# An antibody Fv against an actinomycete glutathione S-transferase

The binder covers a patch of helices, strands and loops on a glutathione S-transferase from Actinomycetes, where acidic and basic side chains lie among exposed backbone groups and a few nonpolar ones. Every structure and outcome here is computed, and none is measured.

Target sequence: MSPHRLFHLVPEAGWRGTGEAYAPDSLRTEGFVHLSTAAQVAGTAGRFFADVDDLLVLHVEVPTDDPHLRWEPAEGPRGTDDFPHYHRALPRHYVVATSRWRSGADRLGRES

Starting Fv: VH: QVQLQESGPGLVKPSETLSLTCTVSGFPVSDNYKHWVRQAPGKGLEWLGVIFRIGKTHYNTPFTSRLTISVDTSKNQFSLKLSSVTAADTAVYYCARLFGGALDHWGQGTLVTVSS VL: EIVLTQSPDFQSVTPKEKVTITCRASQSVRDNLHWYQQKPDQSPKLLIKHASTLESGIPSRFSGSGSGTDFTLTINSLEAEDAATYYCQQTRSFPFTFGQGTKLEIK

A model of the two together, with the target as the first chain:
């Protein structure tokens, strides 16, 4: 199976922690973990994280048959778009790399 | 615990503006998507619109010229205004939150009657 | 706009029997289809989300199935308190829409 390669933005302090699963505040407040496609991630960073100095990009691989990955409508930069949401705490082993978010360049191809 | 409570006038004259407030407790109003739904007496549910976390809105097509949804984070409230009302706007109005992809908590509803 | 059509509009049912309510979408909604129960003079209550996921606190006699355009709500052994109107809702695309409702009464 070819897993979905998706991305999650989190301030570095919010990535700290251990255990088998990652549970950001959105899981408690919205019922899911926010994910982005490669095409969406820059827009999400600009809209929600513009003032965060130490922003990490988690590179996430979700199995194609994972029932907790759902595509749902939300606001995007050009109007409504279809966004990937993970409706459980995210298994930490789905995070296959991390990189730091930097403005002005292709941030997804720079590091892991 | 999560609660939503509608408030506002129960009687509105035709051509005037219907104005309702949803008071939210148990979570910050800014945390999720905030919805309004209505139900005319004896009829089904009609989705009116949503305000997103950052304040943008999406309204059901018949209401795009008359409906305004707004948020007051200092009071933990969000609001509905529907202008130029007619008797067809008589309904029970509900506020609700979207959580985990569905409307998991609803207010108790408030009847608004549009009458001369 | 995605139109949801429920069937039947109304059903009178004997306690302990199995009840099936259907919801058909005018185009695919994937599994972004939810079921609500509304008793007289009450607000709607979420029963099932994403076609088949039972909401916490809902009795296991309720179940849901389907994907795409055809969905079913099942009550396996009807109880008197299940007399209500049932609505499906899609959240695949804006505007969100509800089915017209199915009213269940107890014989």
């Amino acid at each position: 199976m070819s897993p979905h390669r998706l991305f999650h933005l989190v301030p570095e302090a919010g990535w700290r922690g251990t255990g088998e699963a990652y549970a950001p505040d959105s899981l408690r407040t919205e019922g899911f973990v926010h994910l982005s496609t490669a095409a969406q991630v820059a827009g999400t960073a600009g809209r929600f994280f513009a003032d965060v100095d130490d922003l990490l990009v988690l590179h996430v691989e979700v199995p194609t048959d994972d029932p907790h990955l759902r595509w749902e409508p939300a606001e995007g930069p050009r109007g409504t778009d279809d966004f990937p949401h993970y409706h459980r705490a995210l298994p930490r082993h789905y995070v296959v790399a991390t990189s730091r978010w930097r403005s002005g360049a292709d941030r997804l191809g720079r590091e892991s | 615990q999560v609660q939503l409570q509608e408030s506002g006038p129960g009687l509105v004259k035709p051509s005037e503006t219907l104005s309702l407030t949803c008071t939210v407790s148990g979570f910050p109003v800014s945390d999720n998507y905030k919805h309004w739904v209505r139900q005319a007496p004896g009829k089904g549910l009609e989705w009116l619109g949503v305000i997103f976390r950052i304040g943008k809105t999406h309204y059901n097509t018949p209401f795009t010229s008359r409906l305004t949804i707004s948020v007051d984070t200092s009071k933990n409230q969000f609001s509905l205004k529907l202008s130029s009302v007619t008797a067809a706007d008589t309904a029970v109005y509900y506020c609700a939150r979207l959580f985990g992809g569905a409307l998991d908590h609803w207010g108790q509803g408030t009847l608004v009657t549009v009458s001369s | 706009e995605i139109v949801l059509t429920q069937s039947p509009d109304f059903q009178s049912v004997t306690p302990k029997e199995k009840v099936t309510i259907t919801c058909r979408a005018s185009q695919s909604v994937r599994d972004n289809l939810h079921w609500y129960q509304q008793k007289p003079d009450q607000s709607p209550k979420l029963l099932i989300k994403h076609a088949s996921t039972l909401e916490s606190g809902i009795p296991s006699r309720f179940s849901g199935s389907g994907s795409g355009t055809d969905f079913t709500l099942t009550i396996n052994s009807l109880e008197a308190e299940d007399a209500a109107t049932y609505y499906c809702q899609q959240t695949r695309s804006f505007p969100f829409t509800f089915g017209q409702g199915t009213k269940l009464e107890i014989k």

Residues are numbered sequentially along each chain, without an antibody numbering scheme. At the start, the heavy-chain loops meet target Arg28 through Gly31, along with Phe48 and Glu75. The light-chain loops face the strands carrying target Arg70, Pro73, Thr80 and Asp82. Each candidate is made from, and compared with, the working design, meaning the best so far.

## 1. Heavy-chain N32H / light-chain D31W

Heavy-chain N32H with light-chain D31W is predicted to impair binding severely. In the working design, heavy-chain Asn32 hydrogen-bonds to the backbone of target Thr29, and light-chain Asp31 forms a salt bridge with target Arg70. Bulkier rings could disrupt either contact, but the candidate cannot be placed reliably, and neither mutation can be blamed alone.

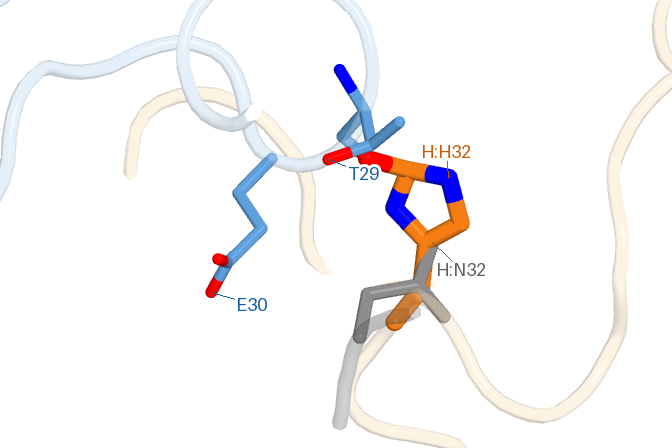
Heavy-chain N32H near target Thr29 and Glu30, with the old side chain gray, the new one orange and target residues blue. Each close-up shows one of several predicted models, with close polar atoms joined by dashes; the text counts only contacts that most of the models share.

## 2. Heavy-chain R53P / light-chain R30K

Combining heavy-chain R53P and light-chain R30K is predicted to destabilize the complex greatly. Both arginines make salt bridges, heavy-chain Arg53 with target Glu30 and light-chain Arg30 with target Asp82. Lysine keeps the charge, whereas proline removes it and constrains the backbone. Proline is thus the likelier cause, though no dependable structure confirms this.

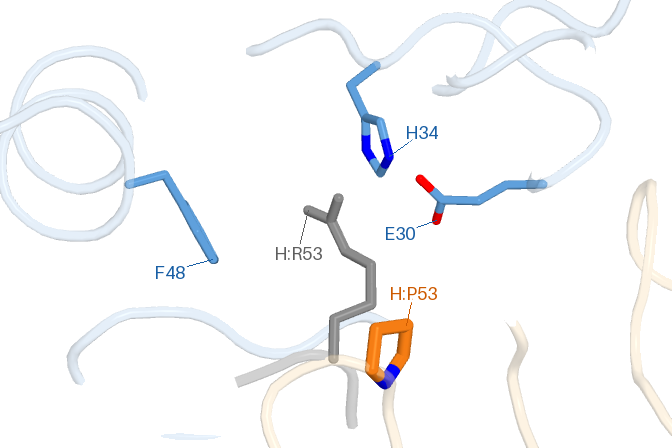
Heavy-chain R53P with target Glu30, His34 and Phe48.

## 3. Heavy-chain F52G/G100E

The heavy-chain F52G/G100E candidate is predicted to bind far more weakly. Phe52 in CDR-H2 rests against target Glu75, while Gly100 in CDR-H3 makes a backbone-to-backbone hydrogen bond with target Glu30. The new binding geometry is uncertain. Losing a ring and adding an acid near Glu30 could both be costly.

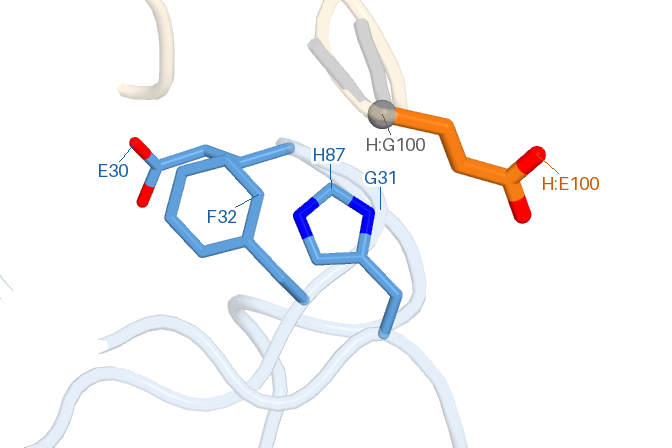
Heavy-chain G100E with target Glu30, Gly31, Phe32 and His87.

## 4. Light-chain N32H

Light-chain N32H is predicted to improve binding. This CDR-L1 position trades a hydrogen bond to the backbone of target Trp71 for packing against target Arg70, and heavy-chain Ile54 gains contact with target Arg47. The added packing apparently outweighs two further losses: light-chain Arg30's salt bridge to target Asp82 and light-chain His50's hydrogen bond to target Glu72. N32H is carried forward.

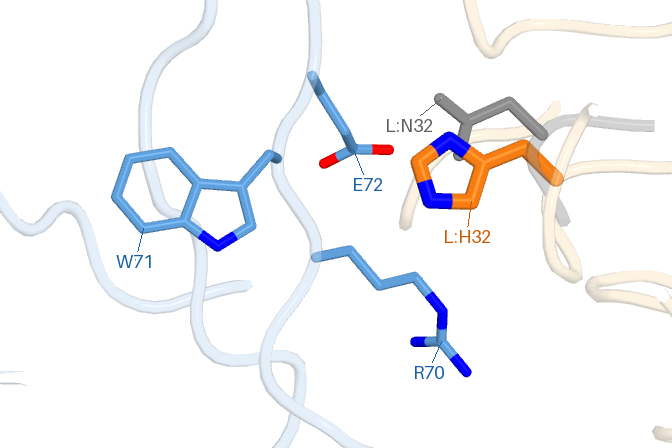
Light-chain N32H with target Arg70, Trp71 and Glu72.

## 5. Heavy-chain G100S / light-chain F94W

Together, heavy-chain G100S and light-chain F94W are predicted to impair binding sharply. Serine keeps the backbone bond to target Glu30, touches Gly31 and hydrogen-bonds to His87. Tryptophan, like phenylalanine, lies against target Pro73 and Thr80, but heavy-chain His58 loses its hydrogen bond to Thr80. These contacts hardly explain so large a drop, though either larger side chain might strain the fit.

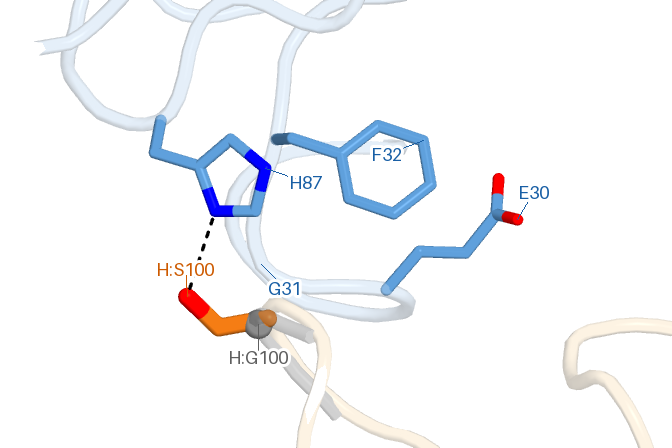
Heavy-chain G100S with target Glu30, Gly31, Phe32 and His87.

## 6. Light-chain T53E

Light-chain T53E is predicted to stabilize the complex. Threonine at this CDR-L2 position makes no lasting contact, whereas glutamate forms a salt bridge with target Arg70. Its greater reach and negative charge probably suit this basic part of the surface. The mutation joins the working design.

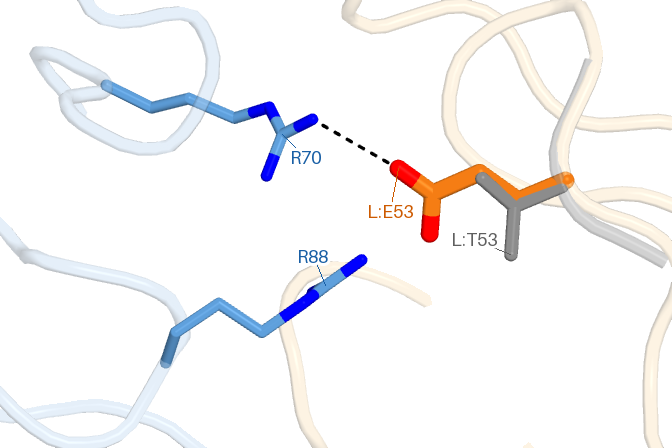
Light-chain T53E with target Arg70 and Arg88.

## 7. Light-chain D31S

With light-chain D31S, the Fv is predicted to bind much more weakly. The salt bridge to target Arg70 becomes a hydrogen bond from a neutral hydroxyl. Elsewhere, heavy-chain Tyr33 gains contact with target Ala74, but hydrogen bonds to target Trp71, Glu75 and Gly76 disappear. The charge pair may therefore help position the wider interface, and Asp31 stays.

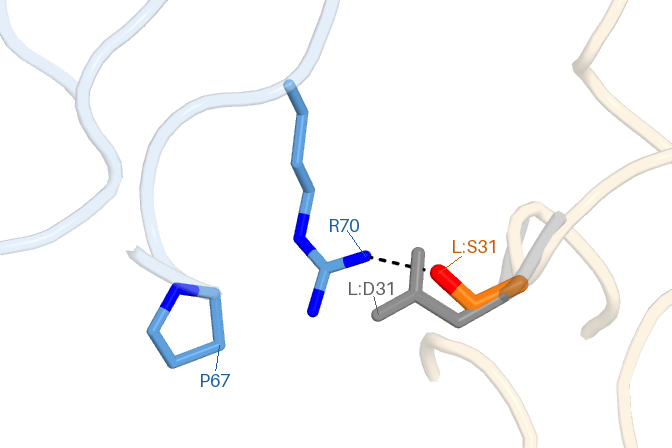
Light-chain D31S with target Pro67 and Arg70.

## 8. Light-chain D31K

Light-chain D31K is predicted to destabilize the complex severely. A positive side chain replaces the acid that pairs with target Arg70. No reliable arrangement emerges, but a lost salt bridge compounded by repulsion would agree with the serine result.

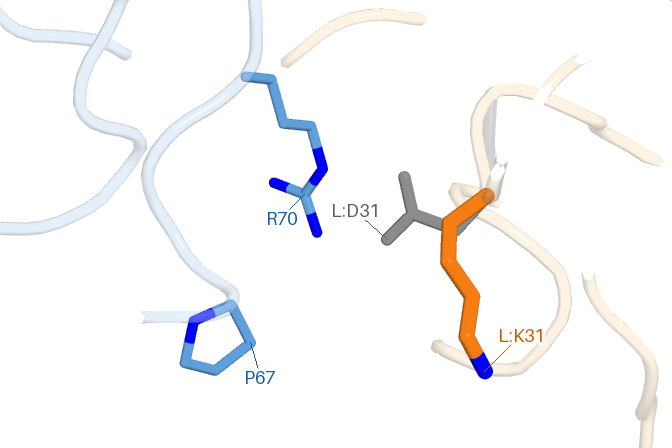
Light-chain D31K laid onto the earlier design's pose, beside target Pro67 and Arg70.

## 9. Heavy-chain D31F

Heavy-chain D31F is predicted to leave binding about the same. Aspartate and phenylalanine both lean on target Thr29, suggesting that this CDR-H1 contact depends little on charge. Heavy-chain Tyr33 gains packing with target Ala74, and light-chain Glu53 a salt bridge with target Arg88, without net benefit. The mutation is not kept.

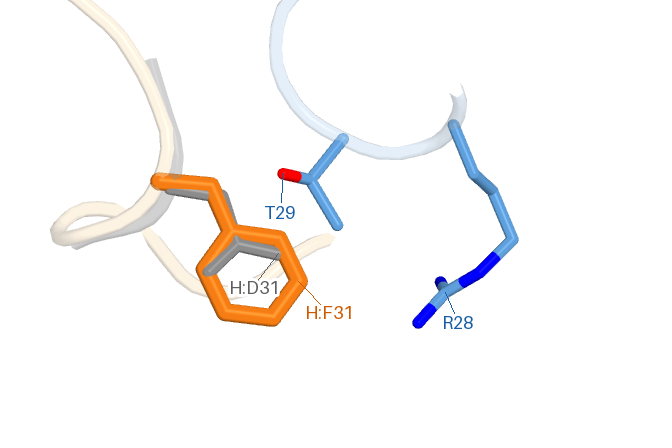
Heavy-chain D31F with target Arg28 and Thr29.

## 10. Light-chain T91W/F94L

The light-chain pair T91W/F94L is predicted to impair binding greatly. In CDR-L3, Trp91 presses against target Pro73, which threonine only grazes, and Leu94 keeps phenylalanine's contacts with target Pro73 and Thr80. The heavy chain gains contacts with target Glu75 through Ile54 and Lys56, yet loses hydrogen bonds from Lys56 to target Gly76 and from His58 to target Glu75 and Thr80. Reshaping CDR-L3 may unsettle neighbouring CDR-H2, though neither mutation is isolated.

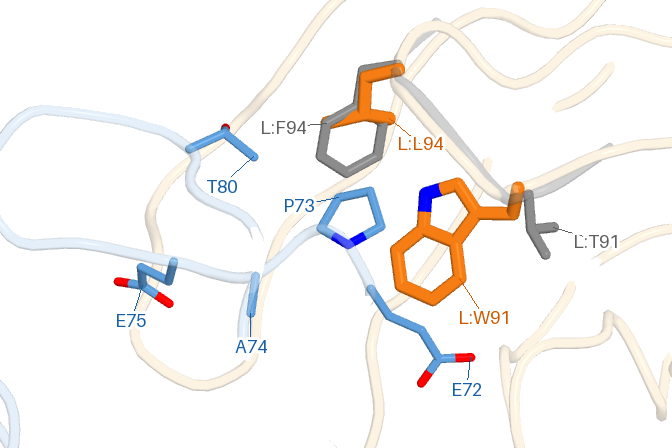
Light-chain T91W/F94L with target Glu72, Pro73, Ala74, Glu75 and Thr80.

## 11. Heavy-chain Y33R

Predicted binding is essentially unchanged by heavy-chain Y33R. Tyrosine only brushes target Glu30, His34, Ala74 and His85, while arginine hydrogen-bonds to the backbone of target Pro73. Light-chain His50 gains a hydrogen bond to target Arg70 as light-chain Arg92 loses one to target Trp71. Gains and losses may cancel, and the working design stands.

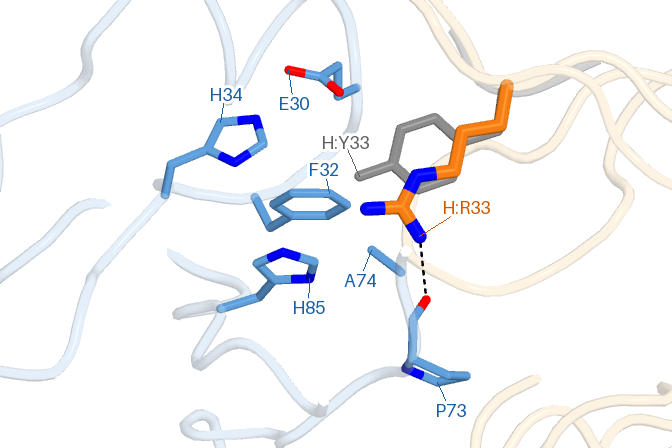
Heavy-chain Y33R with target Glu30, His34, Pro73, Ala74 and His85.

## 12. Heavy-chain F99S

The heavy-chain F99S candidate is predicted to bind far more weakly. Phe99 in CDR-H3 spreads its ring across target Arg28, Thr29, Glu30 and Gly31. Small, polar serine presumably cannot cover that surface, although the modelled complex is too uncertain to show its contacts.

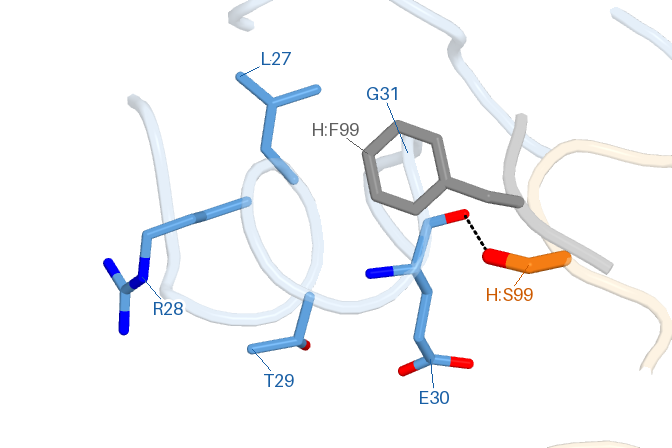
Heavy-chain F99S with target Leu27 through Gly31.

## 13. Heavy-chain Y33Q/K56G

Heavy-chain Y33Q/K56G is predicted to improve binding. Gln33 replaces tyrosine's glancing contacts with a hydrogen bond to the backbone of target Pro73. Lys56 contacts target Glu75 and Gly76 but sits near the like charge of target Arg47. Glycine removes that charge and bonds to Glu75 through its own backbone. Heavy-chain Ile54 also gains packing with Glu75, while heavy-chain His58 loses its hydrogen bond there.

Relief of repulsion is a plausible explanation, since Arg33 also bonds to Pro73 without benefit, but the two effects cannot be separated. Both mutations are carried forward.

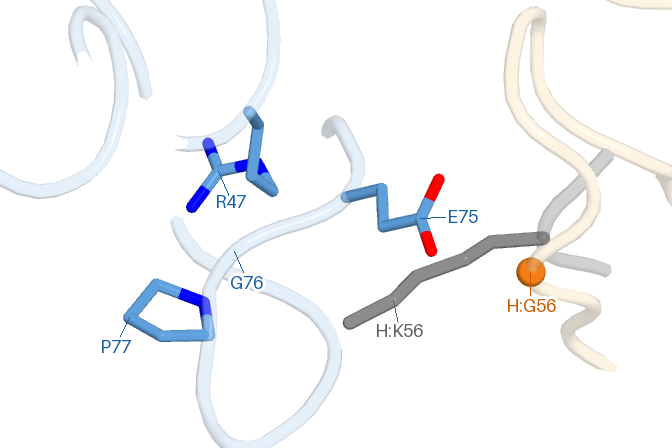
Heavy-chain K56G with target Arg47, Glu75, Gly76 and Pro77.

## 14. Light-chain H32D

Light-chain H32D is predicted to destabilize the complex. Histidine's packing against target Arg70 gives way to a carboxylate close to target Glu72, and light-chain Arg92 loses its bond to the backbone of target Trp71. Acids suit light-chain positions 31 and 53, but here repulsion and lost packing probably dominate. His32 is retained.

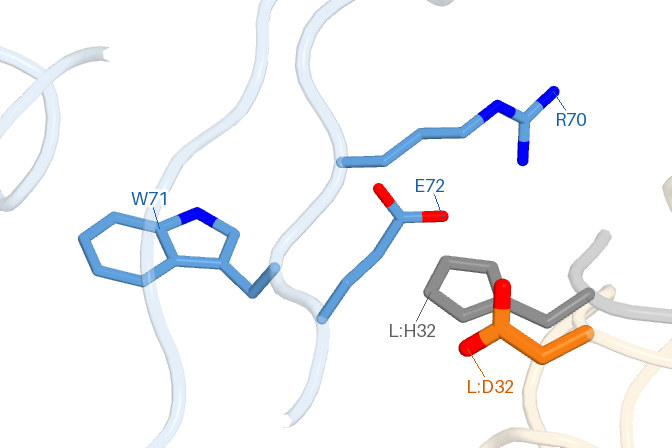
Light-chain H32D with target Arg70, Trp71 and Glu72.

## 15. Heavy-chain F99D / light-chain D31Y

Pairing heavy-chain F99D with light-chain D31Y is predicted to impair binding drastically. The mutations remove both the ring covering target Arg28 through Gly31 and the acid paired with target Arg70. The candidate has no trustworthy placement, but the result agrees with the single mutations at each position.

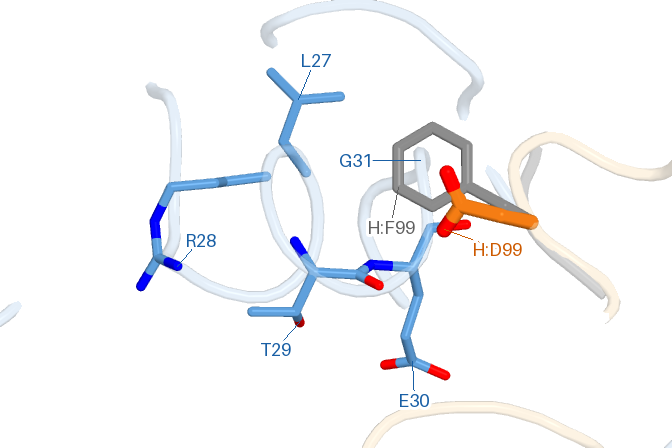
Heavy-chain F99D laid onto the earlier design's pose, beside target Leu27 through Gly31.

## 16. Heavy-chain I54L / light-chain F94Y

With heavy-chain I54L and light-chain F94Y, the Fv is predicted to bind about as tightly as before. Leucine keeps isoleucine's contacts with target Arg47 and Phe48 but loses Glu75. Tyrosine preserves packing against target Pro73 and Thr80 and adds a hydrogen bond to the Pro73 backbone, while light-chain Phe96 loses contact with that proline. These conservative changes seem to balance, and neither is kept.

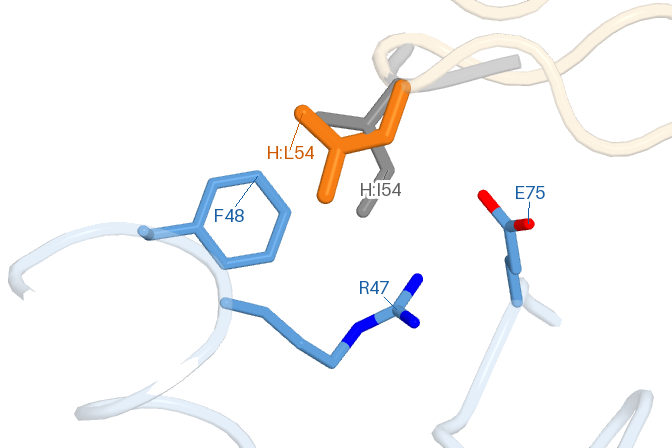
Heavy-chain I54L with target Arg47, Phe48 and Glu75.

## The resulting design

Candidate 13 is the best overall and is predicted to bind far more tightly than the start. It carries heavy-chain Y33Q/K56G and light-chain N32H/T53E.

Final Fv: VH: QVQLQESGPGLVKPSETLSLTCTVSGFPVSDNQKHWVRQAPGKGLEWLGVIFRIGGTHYNTPFTSRLTISVDTSKNQFSLKLSSVTAADTAVYYCARLFGGALDHWGQGTLVTVSS VL: EIVLTQSPDFQSVTPKEKVTITCRASQSVRDHLHWYQQKPDQSPKLLIKHASELESGIPSRFSGSGSGTDFTLTINSLEAEDAATYYCQQTRSFPFTFGQGTKLEIK

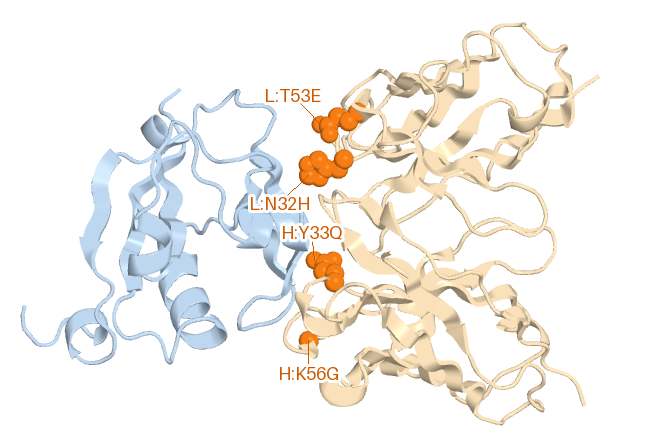
The whole final complex, with the target pale blue, the binder pale orange and side chains that differ from the start as orange spheres.

## What this target wants from a binder

The predictions most clearly favor a broad ring at heavy-chain position 99, covering target Arg28 through Gly31, and an acid at light-chain position 31, paired with target Arg70. Around that arginine they also favor light-chain His32 for packing and light-chain Glu53, which reaches target Arg88 as well.

Evidence from paired mutations is less specific. On the heavy chain, it supports Gln33 together with Gly56 for hydrogen bonds involving backbone groups, aromatic Phe52, positive Arg53 opposite target Glu30, an aliphatic side chain at 54 and compact Gly100. At light-chain position 94, phenylalanine or tyrosine appears to suit target Pro73 and Thr80.

The predictions disfavor removing or reversing the charge of light-chain Asp31, making heavy-chain Phe99 small and polar, and placing an acid at light-chain position 32 beside target Glu72. They also caution against judging a mutation by its new local contacts alone, because these can come with losses elsewhere in the interface.